The binder covered a mixed surface on the bacterial ribonuclease VapC: the end of a helix bearing an acidic side chain and small hydrophobic ones, and a neighbouring stretch of helix and loop with exposed backbone. The binder was an antibody Fv. No binding was measured, and every structure and outcome here came from computational prediction.

Target sequence: MSFVLDTDHCVAVLRGRLDVNRFVEPGAMLYITAITVSELIYGAHKSDRPEVHMAAIDELLAAVVVLPFDTSAARQTGQLKDGLRRAGLLPGEADLQIAGIVLSYGHTLVTHNRRHFERVPGLELVDWL

Starting binder: VH: QVQLQQSGTELMRPGASVKISCKAFGYNFLLSRMNWMKQRPGQGLDWIGYIFPGRGTTTNNRKFKGKATLTVDRSSSTAYMELSSLTSEDSAVYYCARMKLGRLYFDYWGQGTLVTVSA VL: DIVLTQSPTYLAVSLGQRATISCRASESINEEDLNIVHWYQQKPGQPPKLLIYRTSNLASGIPARFSGSGSRTDFTLTINPVETDDVATYYCQQQEQLPATFGSGTKLEIK

Binder residues carry H: for the heavy chain or L: for the light chain, and target residues have no prefix. Numbering is sequential along each chain and follows no antibody scheme.

In the starting model, CDR-H1 lay along the target from N21 to L30 and also reached E59. CDR-H2 covered E59 and A62 to V64, while CDR-H3 met V13, G16, D19, L60 and A63. The light chain added a salt bridge from L:E32 to R49.

## Candidate 1: H:L101Y

The H:L101Y variant was predicted to bind the target far worse than the starting design, which was the first running best. In CDR-H3, H:L101 had nestled against V13, L60 and A63, a hydrophobic patch well suited to leucine. With tyrosine, the model could not place the binder reliably. The larger ring and its polar hydroxyl may have been too much for this patch.

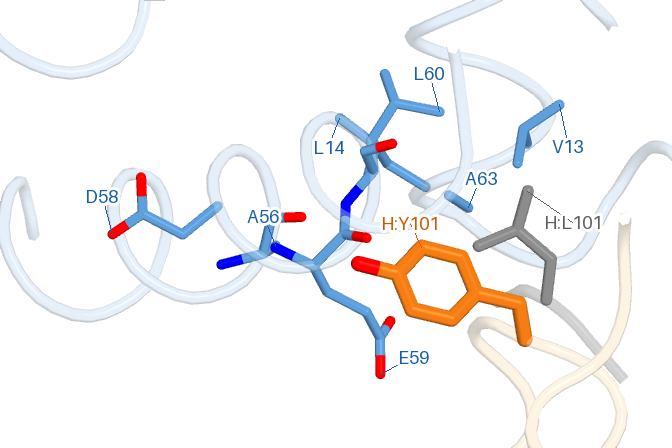
H:L101Y laid onto the earlier design's pose near V13, L60 and A63, with the old side chain gray, the new one orange and target residues blue. Each close-up shows one of several predicted models, with close polar atoms joined by dashes; the discussion ignores those that don't recur across predictions.

## Candidate 2: H:L101I

Following H:L101I, the binder was expected to hold the target less tightly. Leucine's packing against V13, L60 and A63 gave way to an uncertain binding position. Isoleucine is just as large and about as hydrophobic, but branches closer to the backbone. Together with the tyrosine result, this suggested that the patch selected for shape as well as oiliness.

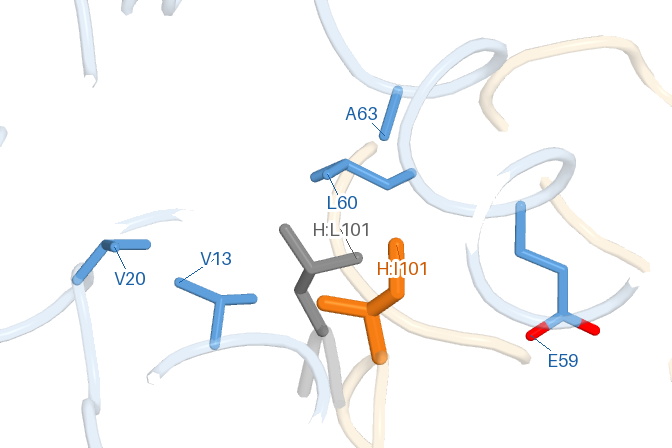
H:L101I with target residues V13, V20, E59, L60 and A63.

## Candidate 3: H:G102H

Against the running best, H:G102H likely lost on binding. H:G102 in CDR-H3 had only grazed V13 and G16, and the histidine variant yielded no dependable complex. Glycine takes little room and permits backbone angles that other residues resist, so the loop may have needed it despite its faint contact.

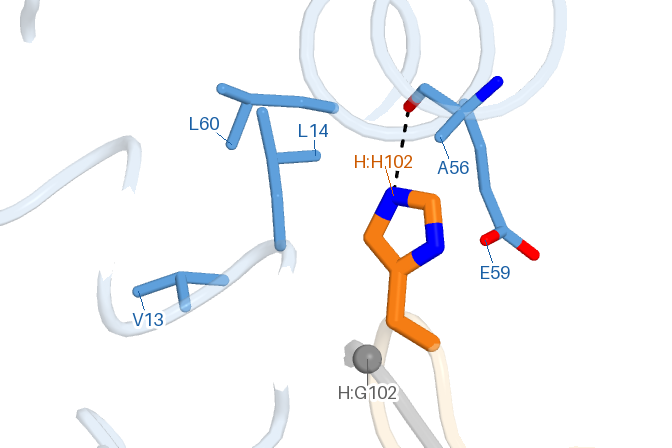
H:G102H with target residues V13, L14, A56, E59 and L60.

## Candidate 4: H:R55H and H:L101I

Once H:R55H and H:L101I were in the sequence, predicted affinity was lower. H:R55 in CDR-H2 had rested on A62 and A63 and hydrogen-bonded to the backbone of V64, a reach that histidine would struggle to match. The variant's placement was unresolved. Since H:L101I had already been unfavorable alone, the histidine's own effect remained unknown.

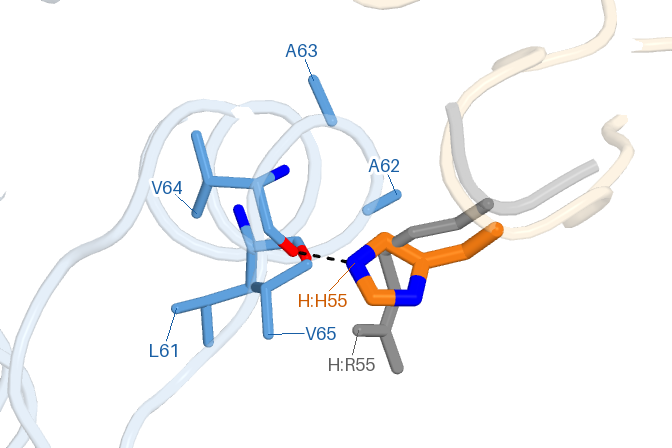
H:R55H with target residues L61 through V65.

## Candidate 5: H:G102N

The H:G102N variant bound the target worse in the prediction. Asparagine is smaller than histidine and tolerates some of glycine's unusual backbone angles, yet it too left the complex poorly defined. Even a modest side chain may have crowded the spot where glycine skimmed V13 and G16.

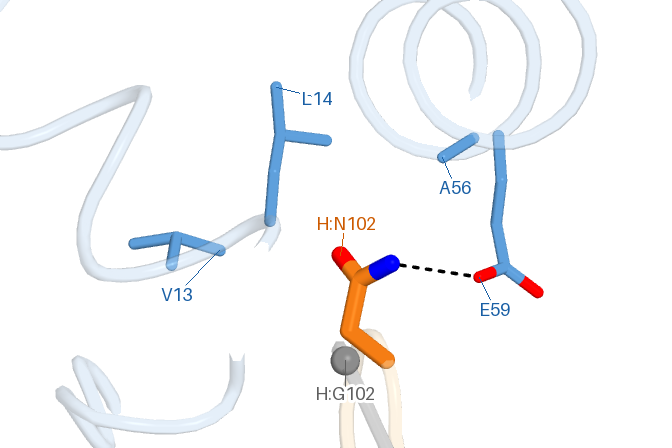
H:G102N with target residues V13, L14, A56 and E59.

## Candidate 6: H:F29S and H:R55N

With H:F29S and H:R55N, the binder was predicted to grip less tightly. H:F29 in CDR-H1 had made no consistent contact with the target, whereas H:R55 had lain across A62 and A63 and bonded to the V64 backbone. No trustworthy arrangement emerged for the variant. Either the shorter reach at H:55 or the missing ring at H:29 could have been responsible.

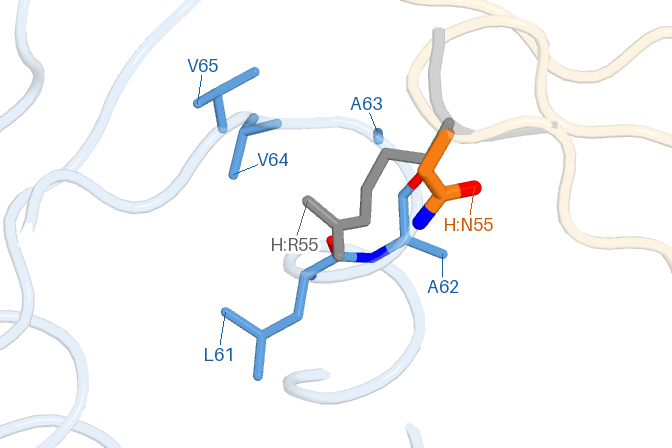
H:R55N laid onto the earlier design's pose, with target residues L61 through V65.

## Candidate 7: H:F29V

Compared with the running best, H:F29V likely lost on binding by a wide margin. The binder's position became uncertain, which direct contacts could not explain because H:F29 had no lasting ones. Phenylalanine here commonly points into the antibody and supports CDR-H1. Valine, like serine before it, may have left that loop underpacked.

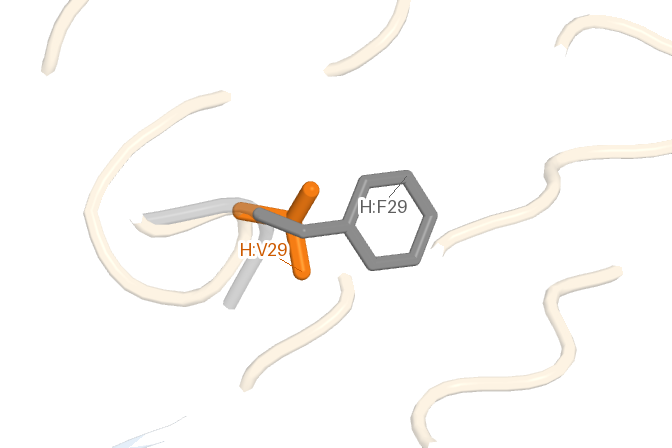
H:F29V laid onto the earlier design's pose, with no target residue close enough to be drawn.

## Candidate 8: H:L104Y

With H:L104Y in place, computed affinity was higher. Leucine at this CDR-H3 position had not engaged the target steadily, while tyrosine formed a hydrogen bond to E59. Its longer side chain ends in a hydroxyl, a good donor for a carboxylate, and this plausibly accounted for the gain. The candidate became the running best.

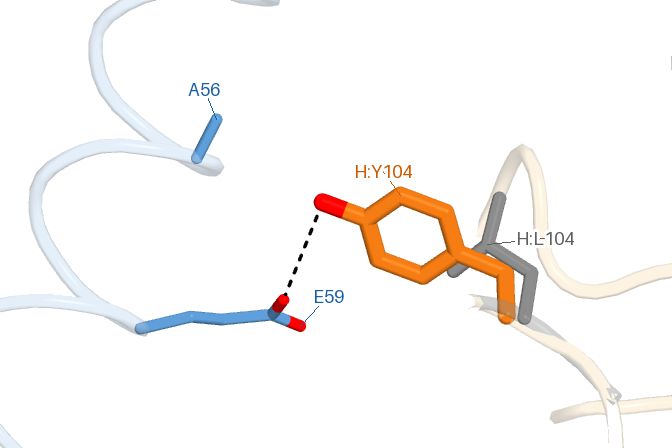
H:L104Y with target residues A56 and E59.

## Candidate 9: H:N28Y

The H:N28Y variant was modelled as binding far worse. H:N28 in CDR-H1 had hydrogen-bonded to the backbone of E25 and A28, packed against E25 and P26, and bonded to N21 through its own backbone. Tyrosine left the model unsure where the binder sat. A compact amide can donate and accept hydrogen bonds within a tight loop, which a bulky ring probably could not reproduce.

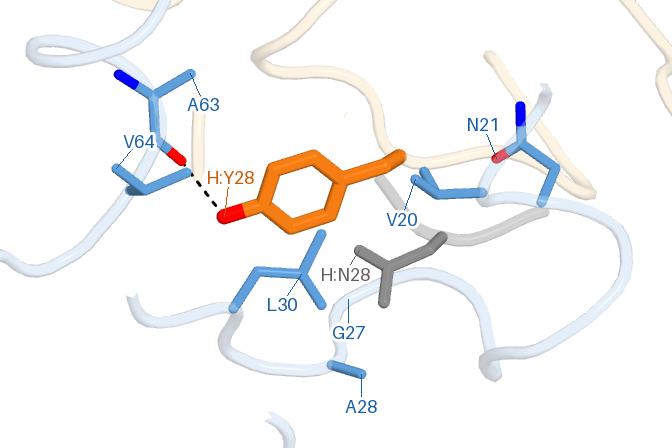
H:N28Y with target residues V20, N21, G27, A28 and L30 among those drawn.

## Candidate 10: H:F52R

Following H:F52R, the binder was expected to bind much more tightly. Phenylalanine in CDR-H2 had packed against E59, A62 and A63. Arginine kept the packing on E59 and A62 and added a salt bridge to E59, and H:Y50 also came to rest against that glutamate. Arginine seemed to suit this spot because its hydrocarbon stem could cover the helix while its tip answered the negative charge. This became the running best, carrying H:L104Y with it.

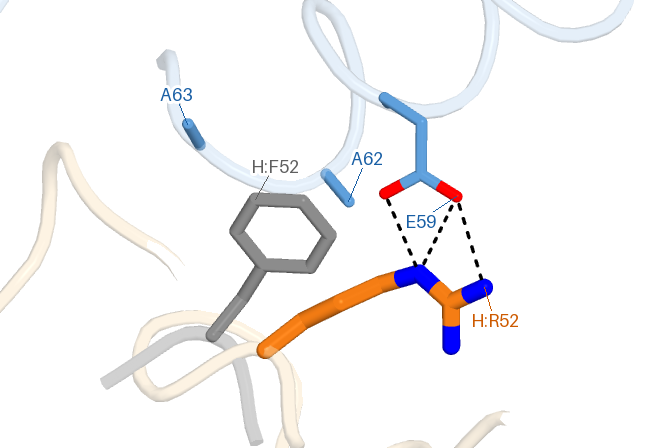
H:F52R with target residues E59, A62 and A63.

## Candidate 11: H:Y27N and H:R33K

Against the running best, H:Y27N with H:R33K likely lost heavily on binding. In CDR-H1, H:Y27 had brushed N21 and P26, while H:R33 had packed against E59 and formed a salt bridge with it. The variant could not be positioned with confidence. Lysine kept the charge but lacked arginine's broad hydrogen-bonding tip, and asparagine removed a ring that may have braced the loop. Their effects could not be separated.

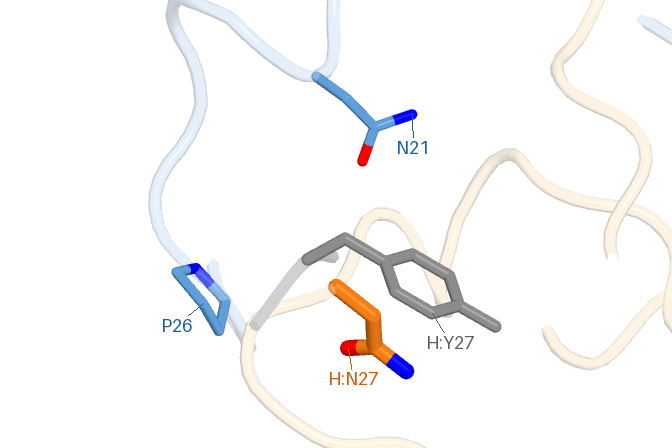
H:Y27N laid onto the earlier design's pose, with target residues N21 and P26.

## Candidate 12: H:Y27W and H:G102E

Once H:Y27W and H:G102E were introduced, predicted affinity was far lower. Both original residues had touched the target only lightly, H:Y27 at N21 and P26, and H:G102 at V13, L14 and G16. No convincing binding geometry remained. The result fitted the earlier signs that H:102 tolerated side chains poorly, although the bulkier tryptophan could also have contributed.

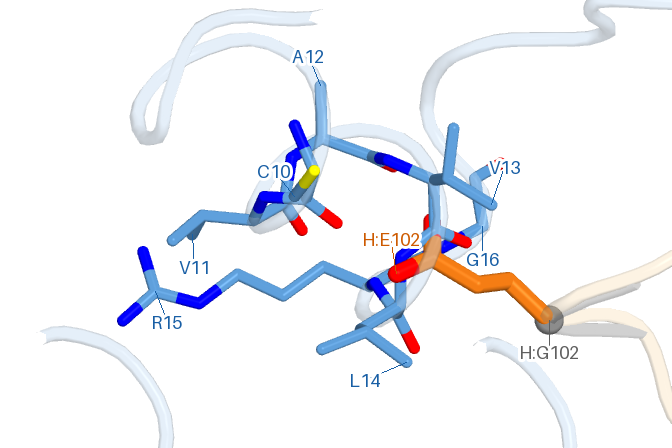
H:G102E laid onto the earlier design's pose, with target residues C10 through G16.

## Candidate 13: H:S32N and H:G54L

The variant with H:S32N and H:G54L was predicted to bind better. H:S32 in CDR-H1, initially hydrogen-bonded to N21, only brushed it in the running best, and the longer asparagine restored that bond. In CDR-H2, H:G54 had scarcely reached A62, whereas leucine packed against the hydrophobic M29, A63 and V64.

These gains apparently outweighed the loss of H:N28's backbone bond to N21 and of H:L31's packing on V20 and A63. Neither change was tried alone, so the credit belonged to the pair, and both joined the running best.

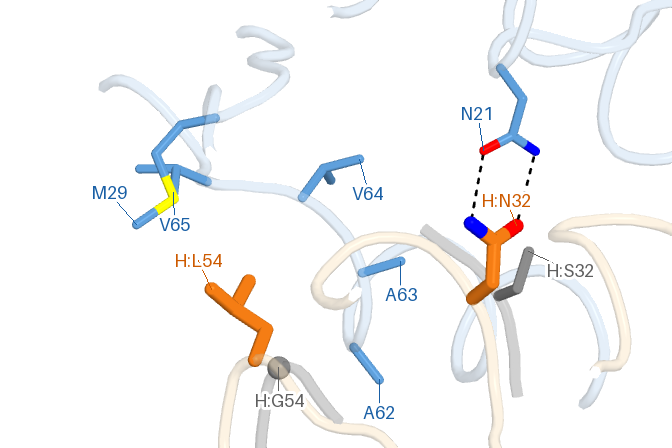
H:G54L and H:S32N with target residues N21, M29 and A62 through V65.

## Candidate 14: H:L31I and H:R33E

Following H:L31I and H:R33E, the binder was expected to bind far less tightly. H:L31 in CDR-H1 had packed against V24 and L30, but isoleucine only skimmed these and nearby residues. H:R33 was by then marginally in contact with E59, and glutamate put a like charge beside it.

H:R52 lost its salt bridge to E59, and H:Y50 lost its hydrogen bond and packing there. New hydrogen bonds to E59 from H:Y104 and the H:G102 backbone, and packing of H:K100 on N21, did not compensate. Repulsion and looser packing were both plausible causes.

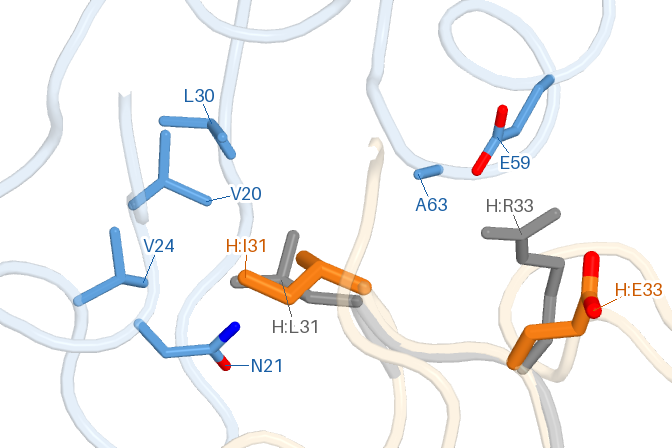
H:L31I and H:R33E with target residues V20, N21, V24, L30, E59 and A63.

## Candidate 15: H:N28E and H:L54I

Set against the running best, H:N28E with H:L54I likely lost by a large margin on binding. Glutamate still packed on P26, but exchanged asparagine's bonds to the E25 and A28 backbone for one to the G27 backbone. A carboxylate cannot donate hydrogen bonds as an amide does. Isoleucine at H:54 kept M29 and A63 but lost V64.

H:L30 also lost its packing on M29, H:L31 its packing on V24, and H:R55 its bond to the L61 backbone. Both loops appeared to sit less well, though neither change could be singled out.

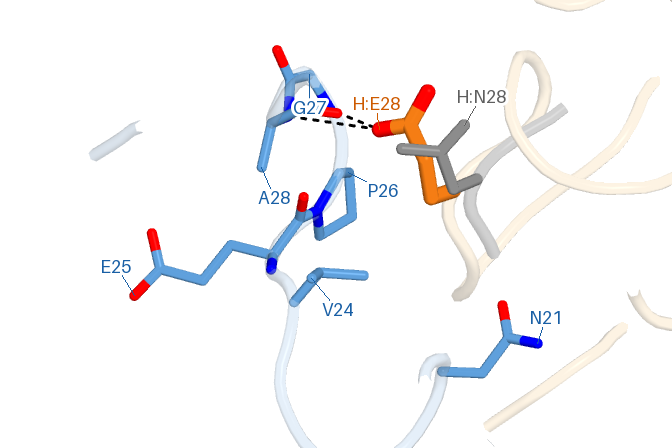
H:N28E with target residue N21 and residues V24 through A28.

## The overall best

Candidate 13 was the best design, with a confidently modelled interface and far stronger predicted binding than the start. It carried H:S32N, H:F52R, H:G54L and H:L104Y.

Final binder: VH: QVQLQQSGTELMRPGASVKISCKAFGYNFLLNRMNWMKQRPGQGLDWIGYIRPLRGTTTNNRKFKGKATLTVDRSSSTAYMELSSLTSEDSAVYYCARMKLGRYYFDYWGQGTLVTVSA VL: DIVLTQSPTYLAVSLGQRATISCRASESINEEDLNIVHWYQQKPGQPPKLLIYRTSNLASGIPARFSGSGSRTDFTLTINPVETDDVATYYCQQQEQLPATFGSGTKLEIK

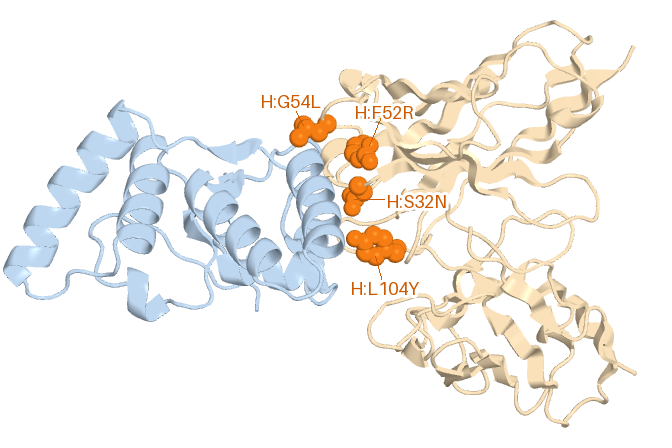
The whole final complex, with the target pale blue, the binder pale orange and the side chains that differ from the start as orange spheres.

## What the target wants

The predictions favored positive charge and hydrogen-bond donors around E59, supplied by H:R52 and H:Y50. Tyrosine at H:104 helped when introduced, although its bond to E59 did not persist in the final model. Hydrophobic patches favored leucine: H:L101 on V13, L60 and A63, H:L31 on V24 and L30, and H:L54 on M29, A63 and V64, with H:L30 also on M29.

Polar contacts came from small amides, H:N28 at the E25 and A28 backbone and H:N32 at N21, and from the long H:R55 at the backbone of L61, A62 and V64. H:R103 at G16, and salt bridges from H:K100 to D19 and L:E31 to R49, completed the final interface but were never varied.

The predictions argued against tyrosine at H:28, tyrosine or isoleucine at H:101, and replacing H:G102 or H:F29 despite their faint or absent target contact. Paired changes also counselled caution over negative charge near E59 or at H:28, isoleucine at H:31 or H:54, and replacing H:Y27, H:R33 or H:R55.